# Antibody Fv design against an HPt domain-containing protein

The target is an HPt domain-containing protein from a Bacteroidales bacterium.

Target sequence (residues cited without a prefix): MIDRTTFTSMYENFDKEVIDEIIEIFIREYPTRIKELEKDIQAHDFDSLAKHAHSIKGVIANFYDEDARQIAFQLEKKGKSLDSSGLDEDLLLLKKACEHLMAELNEIRKNYR

Starting Fv (heavy chain H: and light chain L:, each numbered sequentially): VH: QVQLVQSGAEVKKPGSSVKVSCKASGGDLNNVSTSWVRQAPGQGLEWMGWILIYIDKTNYAQKFQGRVIITADESSNTAYMELNSLKSEDTAVYYCAKLEPVEVKDGDKTSLEGVAIWGQGTMVTVSS VL: DIVLTQTPLSLPVSLGDQASISCRSSQSVVNSDGNTYLHWYLQKPGQSPKLLIYKVSIRLSGVPDRFSGSGSGTDFTLKISRVEAEDLGVYFCSQTNKNGPLTFGAGTKLELK

Every effect described here rests on a prediction of interface quality, so structures and outcomes alike are computed, not measured.

## Trial 1: H:L112K

The swap H:L112K, in CDR-H3, gave a better predicted binder than the starting design and became the reference. H:Leu112 had packed against Thr6 and hydrogen-bonded to it through the backbone. With lysine, the backbone bond went to Ser9 instead, and L:Tyr37 gained packing against Asn13. No salt bridge to the lysine appeared, so the benefit may have come from a resettling of the loop more than from charge.

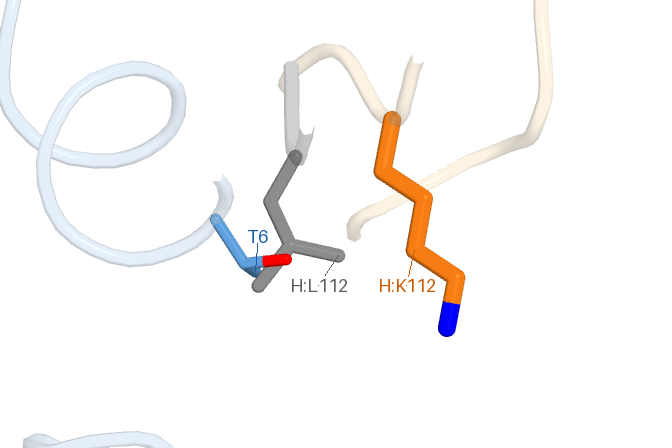
H:L112K near Thr6, with the old binder laid onto the new pose, the old side chain gray, the new one orange and the target blue. Here and below, any dashes link polar atoms that lie close in one sampled model; the text counts only contacts that most of the models share.

## Trial 2: H:E113Y

With H:E113Y in CDR-H3, the modelled interface was essentially unchanged, and the reference stood. H:Glu113 had sat close to the like-charged Glu12. Tyrosine removed that pairing but only grazed Ser9, and contacts elsewhere with Asn13, Asp15 and Asn62 were lost. Any relief from repulsion may have been offset by those losses.

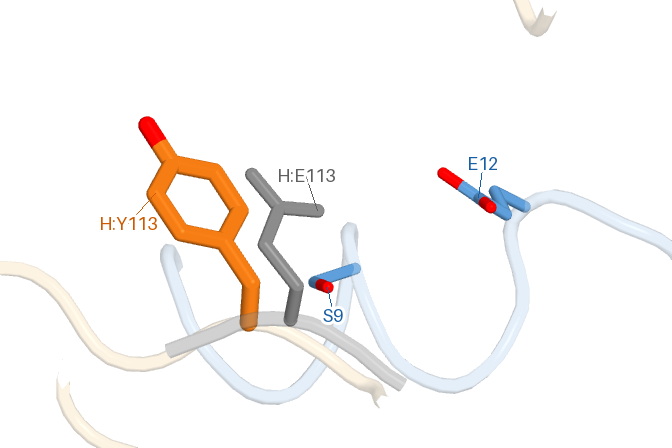
H:E113Y beside Ser9 and Glu12.

## Trial 3: L:Y37F

The calculation favored L:Y37F, in CDR-L1, and the swap was carried forward. L:Tyr37 had packed against Glu12 and Asn13 and hydrogen-bonded to Glu12. Phenylalanine gave up the bond but kept the packing. Meanwhile, L:Thr96 and L:Asn97 gained backbone hydrogen bonds to Asn13, and H:Glu74 gained one to His54. The hydroxyl was apparently dispensable, and its removal may have let CDR-L3 settle more closely around Asn13.

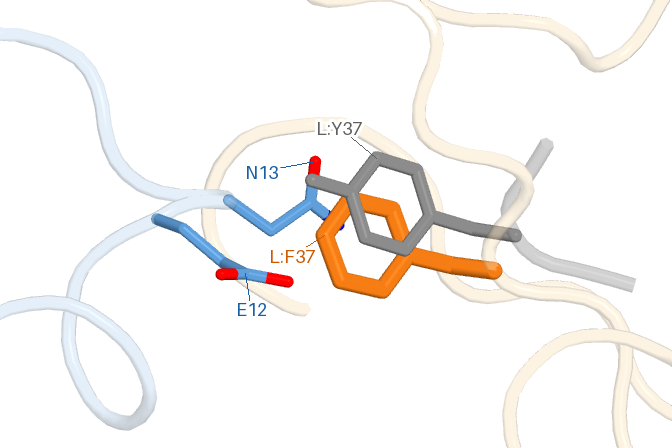
L:Y37F with Glu12 and Asn13.

## Trial 4: L:G100A

L:G100A, in CDR-L3, made a poorer predicted binder and was dropped. Neither residue touched the target consistently, but their neighbors were affected. L:Asn97 lost its backbone bond to Asn13, and L:Asn99 lost both its packing on Phe14 and its bond to the Asp15 backbone. Glycine allows backbone angles that alanine resists, so the added methyl may have reshaped the loop.

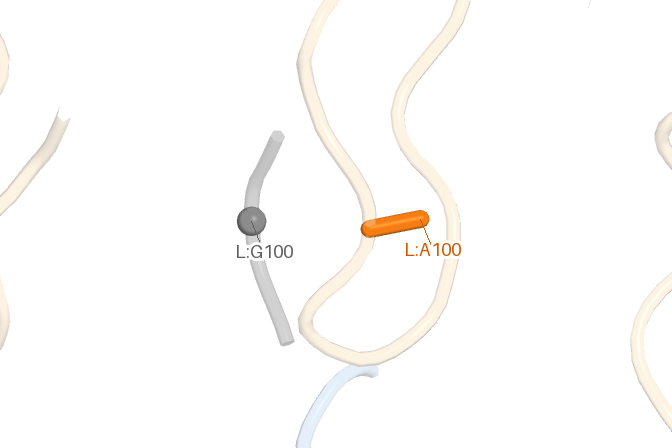
L:G100A, with the old binder laid onto the new pose and no target residue close enough to draw.

## Trial 5: H:V32N, L:V29L and L:G100A

Together, H:V32N, L:V29L and L:G100A were rated about level with the reference, which was retained. In CDR-H1, H:Val32 had packed against Met10, Tyr11 and Phe14. Asparagine kept the Met10 packing and a backbone bond to Asn62, and added hydrogen bonds to Tyr64 and the Met10 backbone. Neither light-chain position made steady contact before or after.

Since L:G100A alone had been disfavored, the other swaps may have compensated for it, though their separate effects were unresolved.

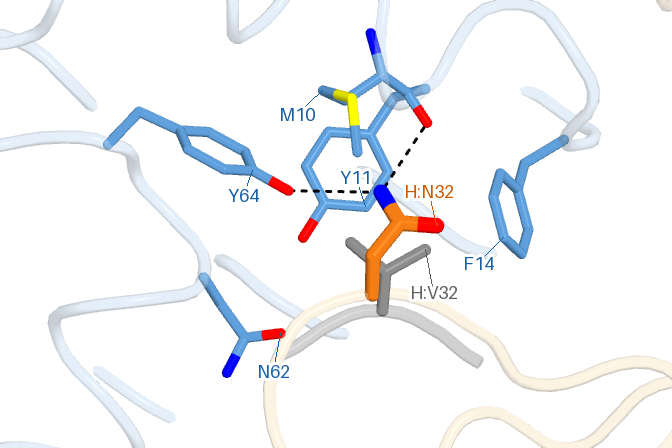
H:V32N among Met10, Tyr11, Phe14, Asn62 and Tyr64.

## Trial 6: H:I55L, H:G114A and L:F37M

Combining H:I55L, H:G114A and L:F37M left the prediction about where it was, and none was kept. In CDR-H2, H:Ile55 had packed on Ile22 and Ile25, whereas leucine lay against Glu21 and Ile22. In CDR-H3, H:Ala114 packed on Met10, which glycine had only brushed. L:Met37 lost most of the ring's contact with Glu12 and Asn13, and the backbone bonds from L:Thr96 and L:Asn97 to Asn13 disappeared. Gains and losses plausibly cancelled.

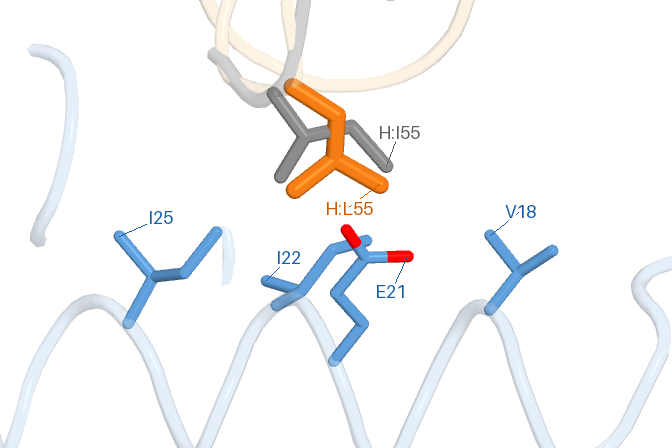
H:I55L near Val18, Glu21, Ile22 and Ile25.

## Trial 7: L:N99G

The modelled interface deteriorated with L:N99G, in CDR-L3, so the reference stayed. L:Asn99 had packed against Phe14 and Asp15 and hydrogen-bonded to both the side chain and backbone of Asp15. Glycine retained only the bond between its backbone and that of Asn13. Other bonds to Asn13 and His54 were lost too. In this background, new heavy-chain contacts, including a salt bridge from H:Lys57 to Glu21, seemed insufficient to cover the losses.

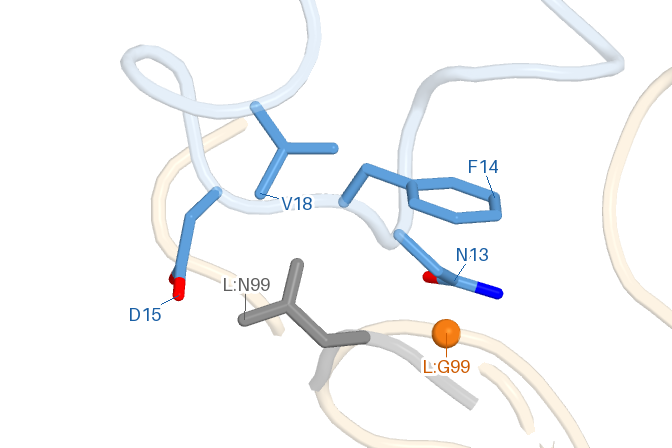
L:N99G beside Asn13, Phe14, Asp15 and Val18.

## Trial 8: H:N31V, H:V32N and L:N99G

The combination of H:N31V, H:V32N and L:N99G was favored by the calculation, and all three entered the reference. In CDR-H1, H:Val31 packed against Ala61 and Asn62, as asparagine had. H:Asn32 gave up valine's contact with Phe14 but kept those with Met10, Tyr11 and Asn62, adding a hydrogen bond to the Met10 backbone. L:Gly99 again held only the backbone bond to Asn13. Elsewhere, H:Ser33 gained packing on Phe14, H:Ile55 on Glu21 and H:Lys57 on Val18.

L:N99G had been disfavored alone, so either the CDR-H1 swaps outweighed its cost or they changed its effect. No single swap could be credited.

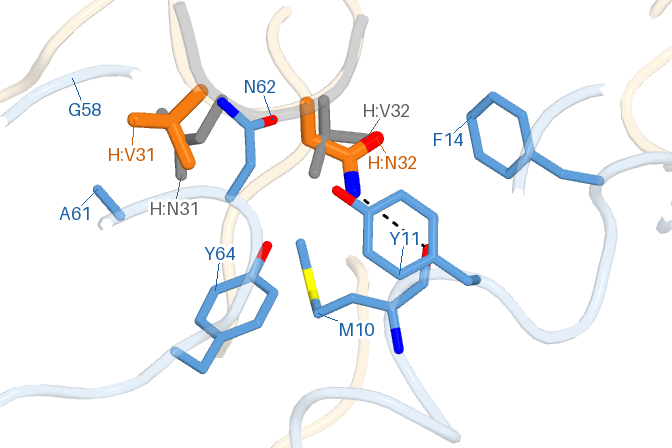
H:V32N and H:N31V with Met10, Tyr11, Phe14, Ala61, Asn62 and Tyr64.

## Trial 9: H:N32D

H:N32D produced a far poorer predicted binder and was discarded. Aspartate still touched Met10, kept the backbone bond to Asn62 and bonded to Tyr64. However, it lost the Tyr11 packing and the bond to the Met10 backbone, while H:Tyr54 lost its packing on Phe26. Asparagine's amide can donate a hydrogen bond to a backbone carbonyl, which a carboxylate cannot. Placing a charge in largely nonpolar surroundings probably added to the cost.

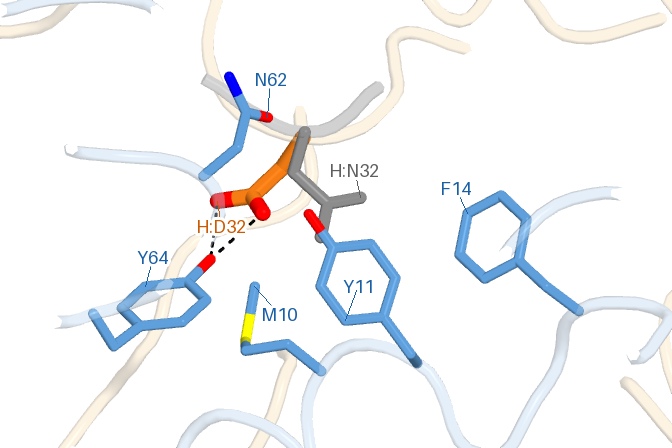
H:N32D among Met10, Tyr11, Phe14, Asn62 and Tyr64.

## Trial 10: H:S33D, L:N31L and L:G99P

The calculation strongly disfavored H:S33D, L:N31L and L:G99P together, and the reference was kept. None of the new residues held a steady contact. Previously, H:Ser33 in CDR-H1 had packed on Phe14, L:Asn31 in CDR-L1 had lightly touched Glu12 and Asn13, and L:Gly99 had bonded to the Asn13 backbone. Heavy-chain packing on Met10, Phe14 and Asn62 also thinned.

A charge beside Phe14 could have been responsible, as could proline, which stiffens the backbone and lacks an amide hydrogen. The trial did not separate these possibilities.

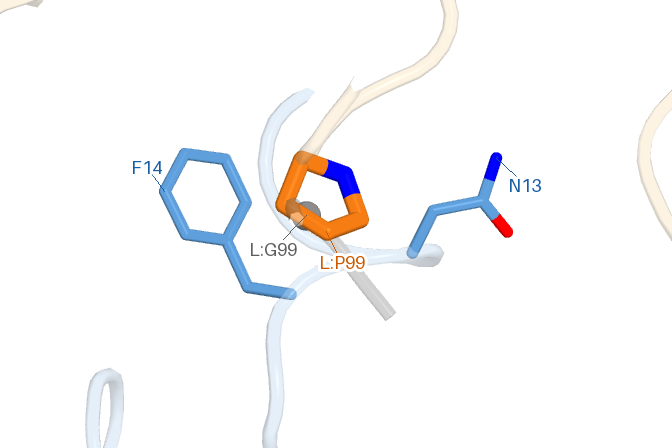
L:G99P near Asn13 and Phe14.

## Trial 11: H:T34V

H:T34V, in CDR-H1, made no appreciable difference to the prediction and was not adopted. Threonine and valine are similar in shape, and neither contacted the target steadily. Small rearrangements elsewhere, such as H:Val31 trading Asn62 for Tyr64, apparently balanced out.

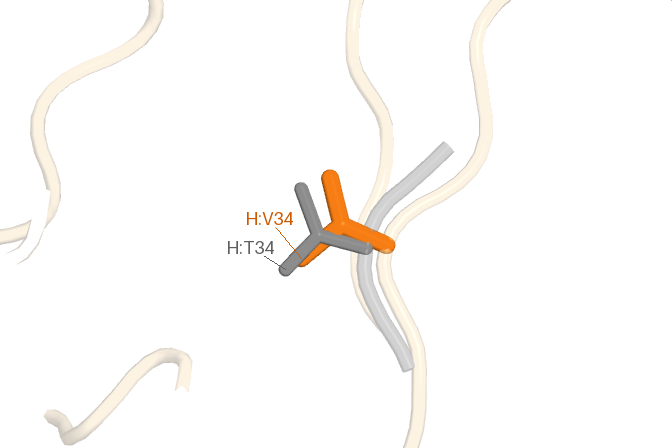
H:T34V, with no target residue close enough to draw.

## Trial 12: H:N30H

After H:N30H in CDR-H1, the modelled interface was about as good as before, leaving the reference in place. Histidine preserved the backbone bond to Asn62 and added packing on Gly58 and Val59. That extra contact brought no clear benefit, suggesting that this position contributed mainly through its backbone.

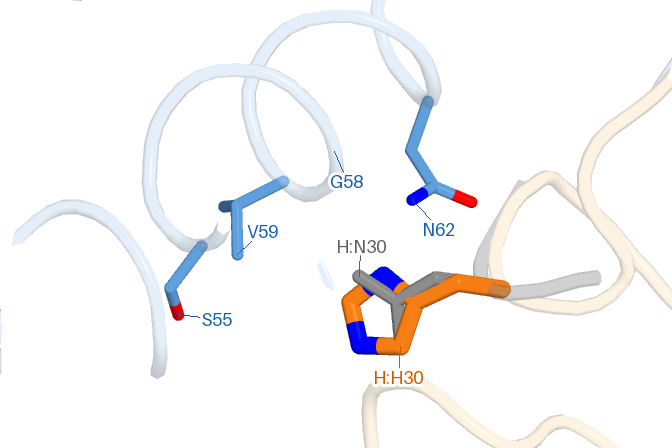
H:N30H beside Ser55, Gly58, Val59 and Asn62.

## Trial 13: H:N32L

With H:N32L, the modelled interface deteriorated sharply, and asparagine was retained. Leucine packed on Met10, Tyr11 and Phe14 and kept the backbone bond to Asn62, but lost asparagine's bond to the Met10 backbone. L:Thr96 also lost a bond to Asn13.

Valine had made the same contacts as leucine in earlier references, so the contacts alone did not explain so large a drop. Leucine's extra bulk may have fitted this site poorly.

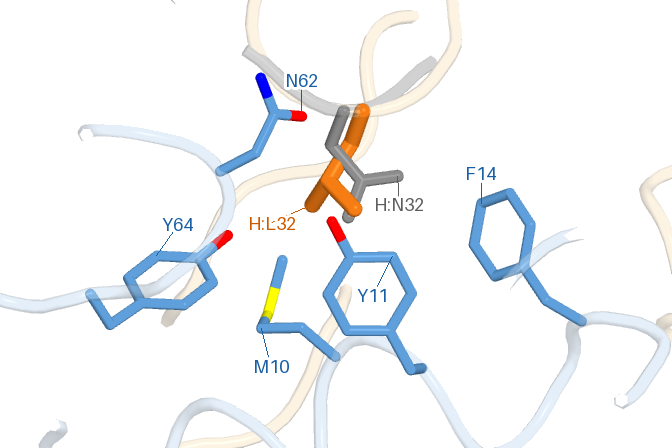
H:N32L among Met10, Tyr11, Phe14, Asn62 and Tyr64.

## Trial 14: H:I55R

H:I55R was strongly disfavored by the calculation and was set aside. H:Ile55 had packed against Glu21, Ile22 and Ile25. The arginine variant could not be placed on the target reliably, so no new contacts could be assigned. Although Glu21 offered an opposite charge, a long, charged side chain was probably a poor match for the two target isoleucines.

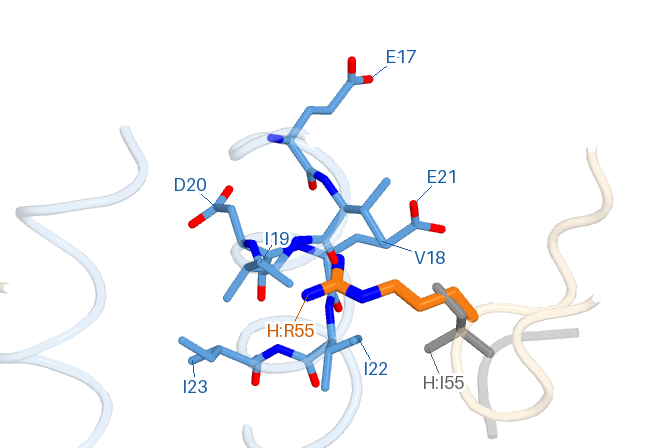
H:I55R near Val18, Glu21 and Ile22, with the variant laid onto the earlier design's pose.

## Trial 15: H:L52I, H:I55Y and H:P101I

H:L52I, H:I55Y and H:P101I together gave a much poorer predicted binder, and none was kept. In CDR-H2, H:Ile52 retained leucine's contact with Phe14 but lost Ile22. H:Tyr55 still packed on Ile22 and Ile25 but exchanged Glu21 for Asn62. In CDR-H3, H:Ile101 lost proline's packing on Met10.

The pose shifted, and H:Tyr54 came away from Ile22 and Ile25. The bulky new ring may have displaced its neighbor, although either of the other swaps could have contributed.

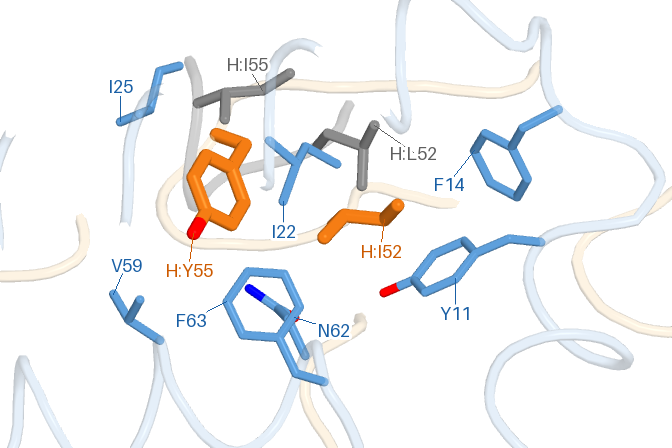
H:I55Y and H:L52I with Phe14, Ile22, Ile25, Val59 and Asn62.

## The resulting design

The best design was the reference from trial 8, carrying H:N31V, H:V32N, H:L112K, L:Y37F and L:N99G. It was a far better predicted binder than the start, with a confidently modelled interface.

Final sequence: VH: QVQLVQSGAEVKKPGSSVKVSCKASGGDLNVNSTSWVRQAPGQGLEWMGWILIYIDKTNYAQKFQGRVIITADESSNTAYMELNSLKSEDTAVYYCAKLEPVEVKDGDKTSKEGVAIWGQGTMVTVSS VL: DIVLTQTPLSLPVSLGDQASISCRSSQSVVNSDGNTFLHWYLQKPGQSPKLLIYKVSIRLSGVPDRFSGSGSGTDFTLKISRVEAEDLGVYFCSQTNKGGPLTFGAGTKLELK

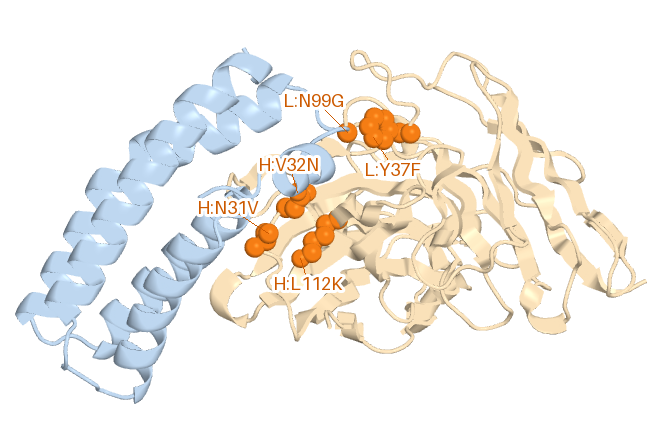
The final complex, with the target pale blue, the binder pale orange and side chains that differ from the start as orange spheres.

## What this target wants from a binder

The predictions favor nonpolar packing from CDR-H2 against the helical surface around Ile22. H:Leu52 spanned Phe14 and Ile22, H:Tyr54 covered Ile22, Ile25, Phe26 and Val59, and H:Ile55 supplied a medium-sized aliphatic side chain. At the edge, H:Lys57 paired with Glu21.

Around Met10, Phe14 and Asn62, they favor compact, uncharged residues: H:Val31, the hydrogen-bonding H:Asn32 and H:Ser33, with H:Leu99 and H:Pro101 also packing on Met10. Nearby, H:Lys112 was preferred over leucine. Along the target loop from Glu12 to Asp15, the favored arrangement combined the plain aromatic ring of L:Phe37, a salt bridge from L:Lys55 to Glu12, and backbone hydrogen bonds from CDR-L3.

The calculations argue against aspartate or leucine in place of H:Asn32, arginine in place of H:Ile55, and alanine alone in place of L:Gly100. Removing the L:Asn99 side chain was favored only together with the two CDR-H1 swaps. Aspartate beside Phe14, proline in place of L:Gly99 and tyrosine in place of H:Ile55 also call for caution, though each was tested only within a strongly disfavored combination.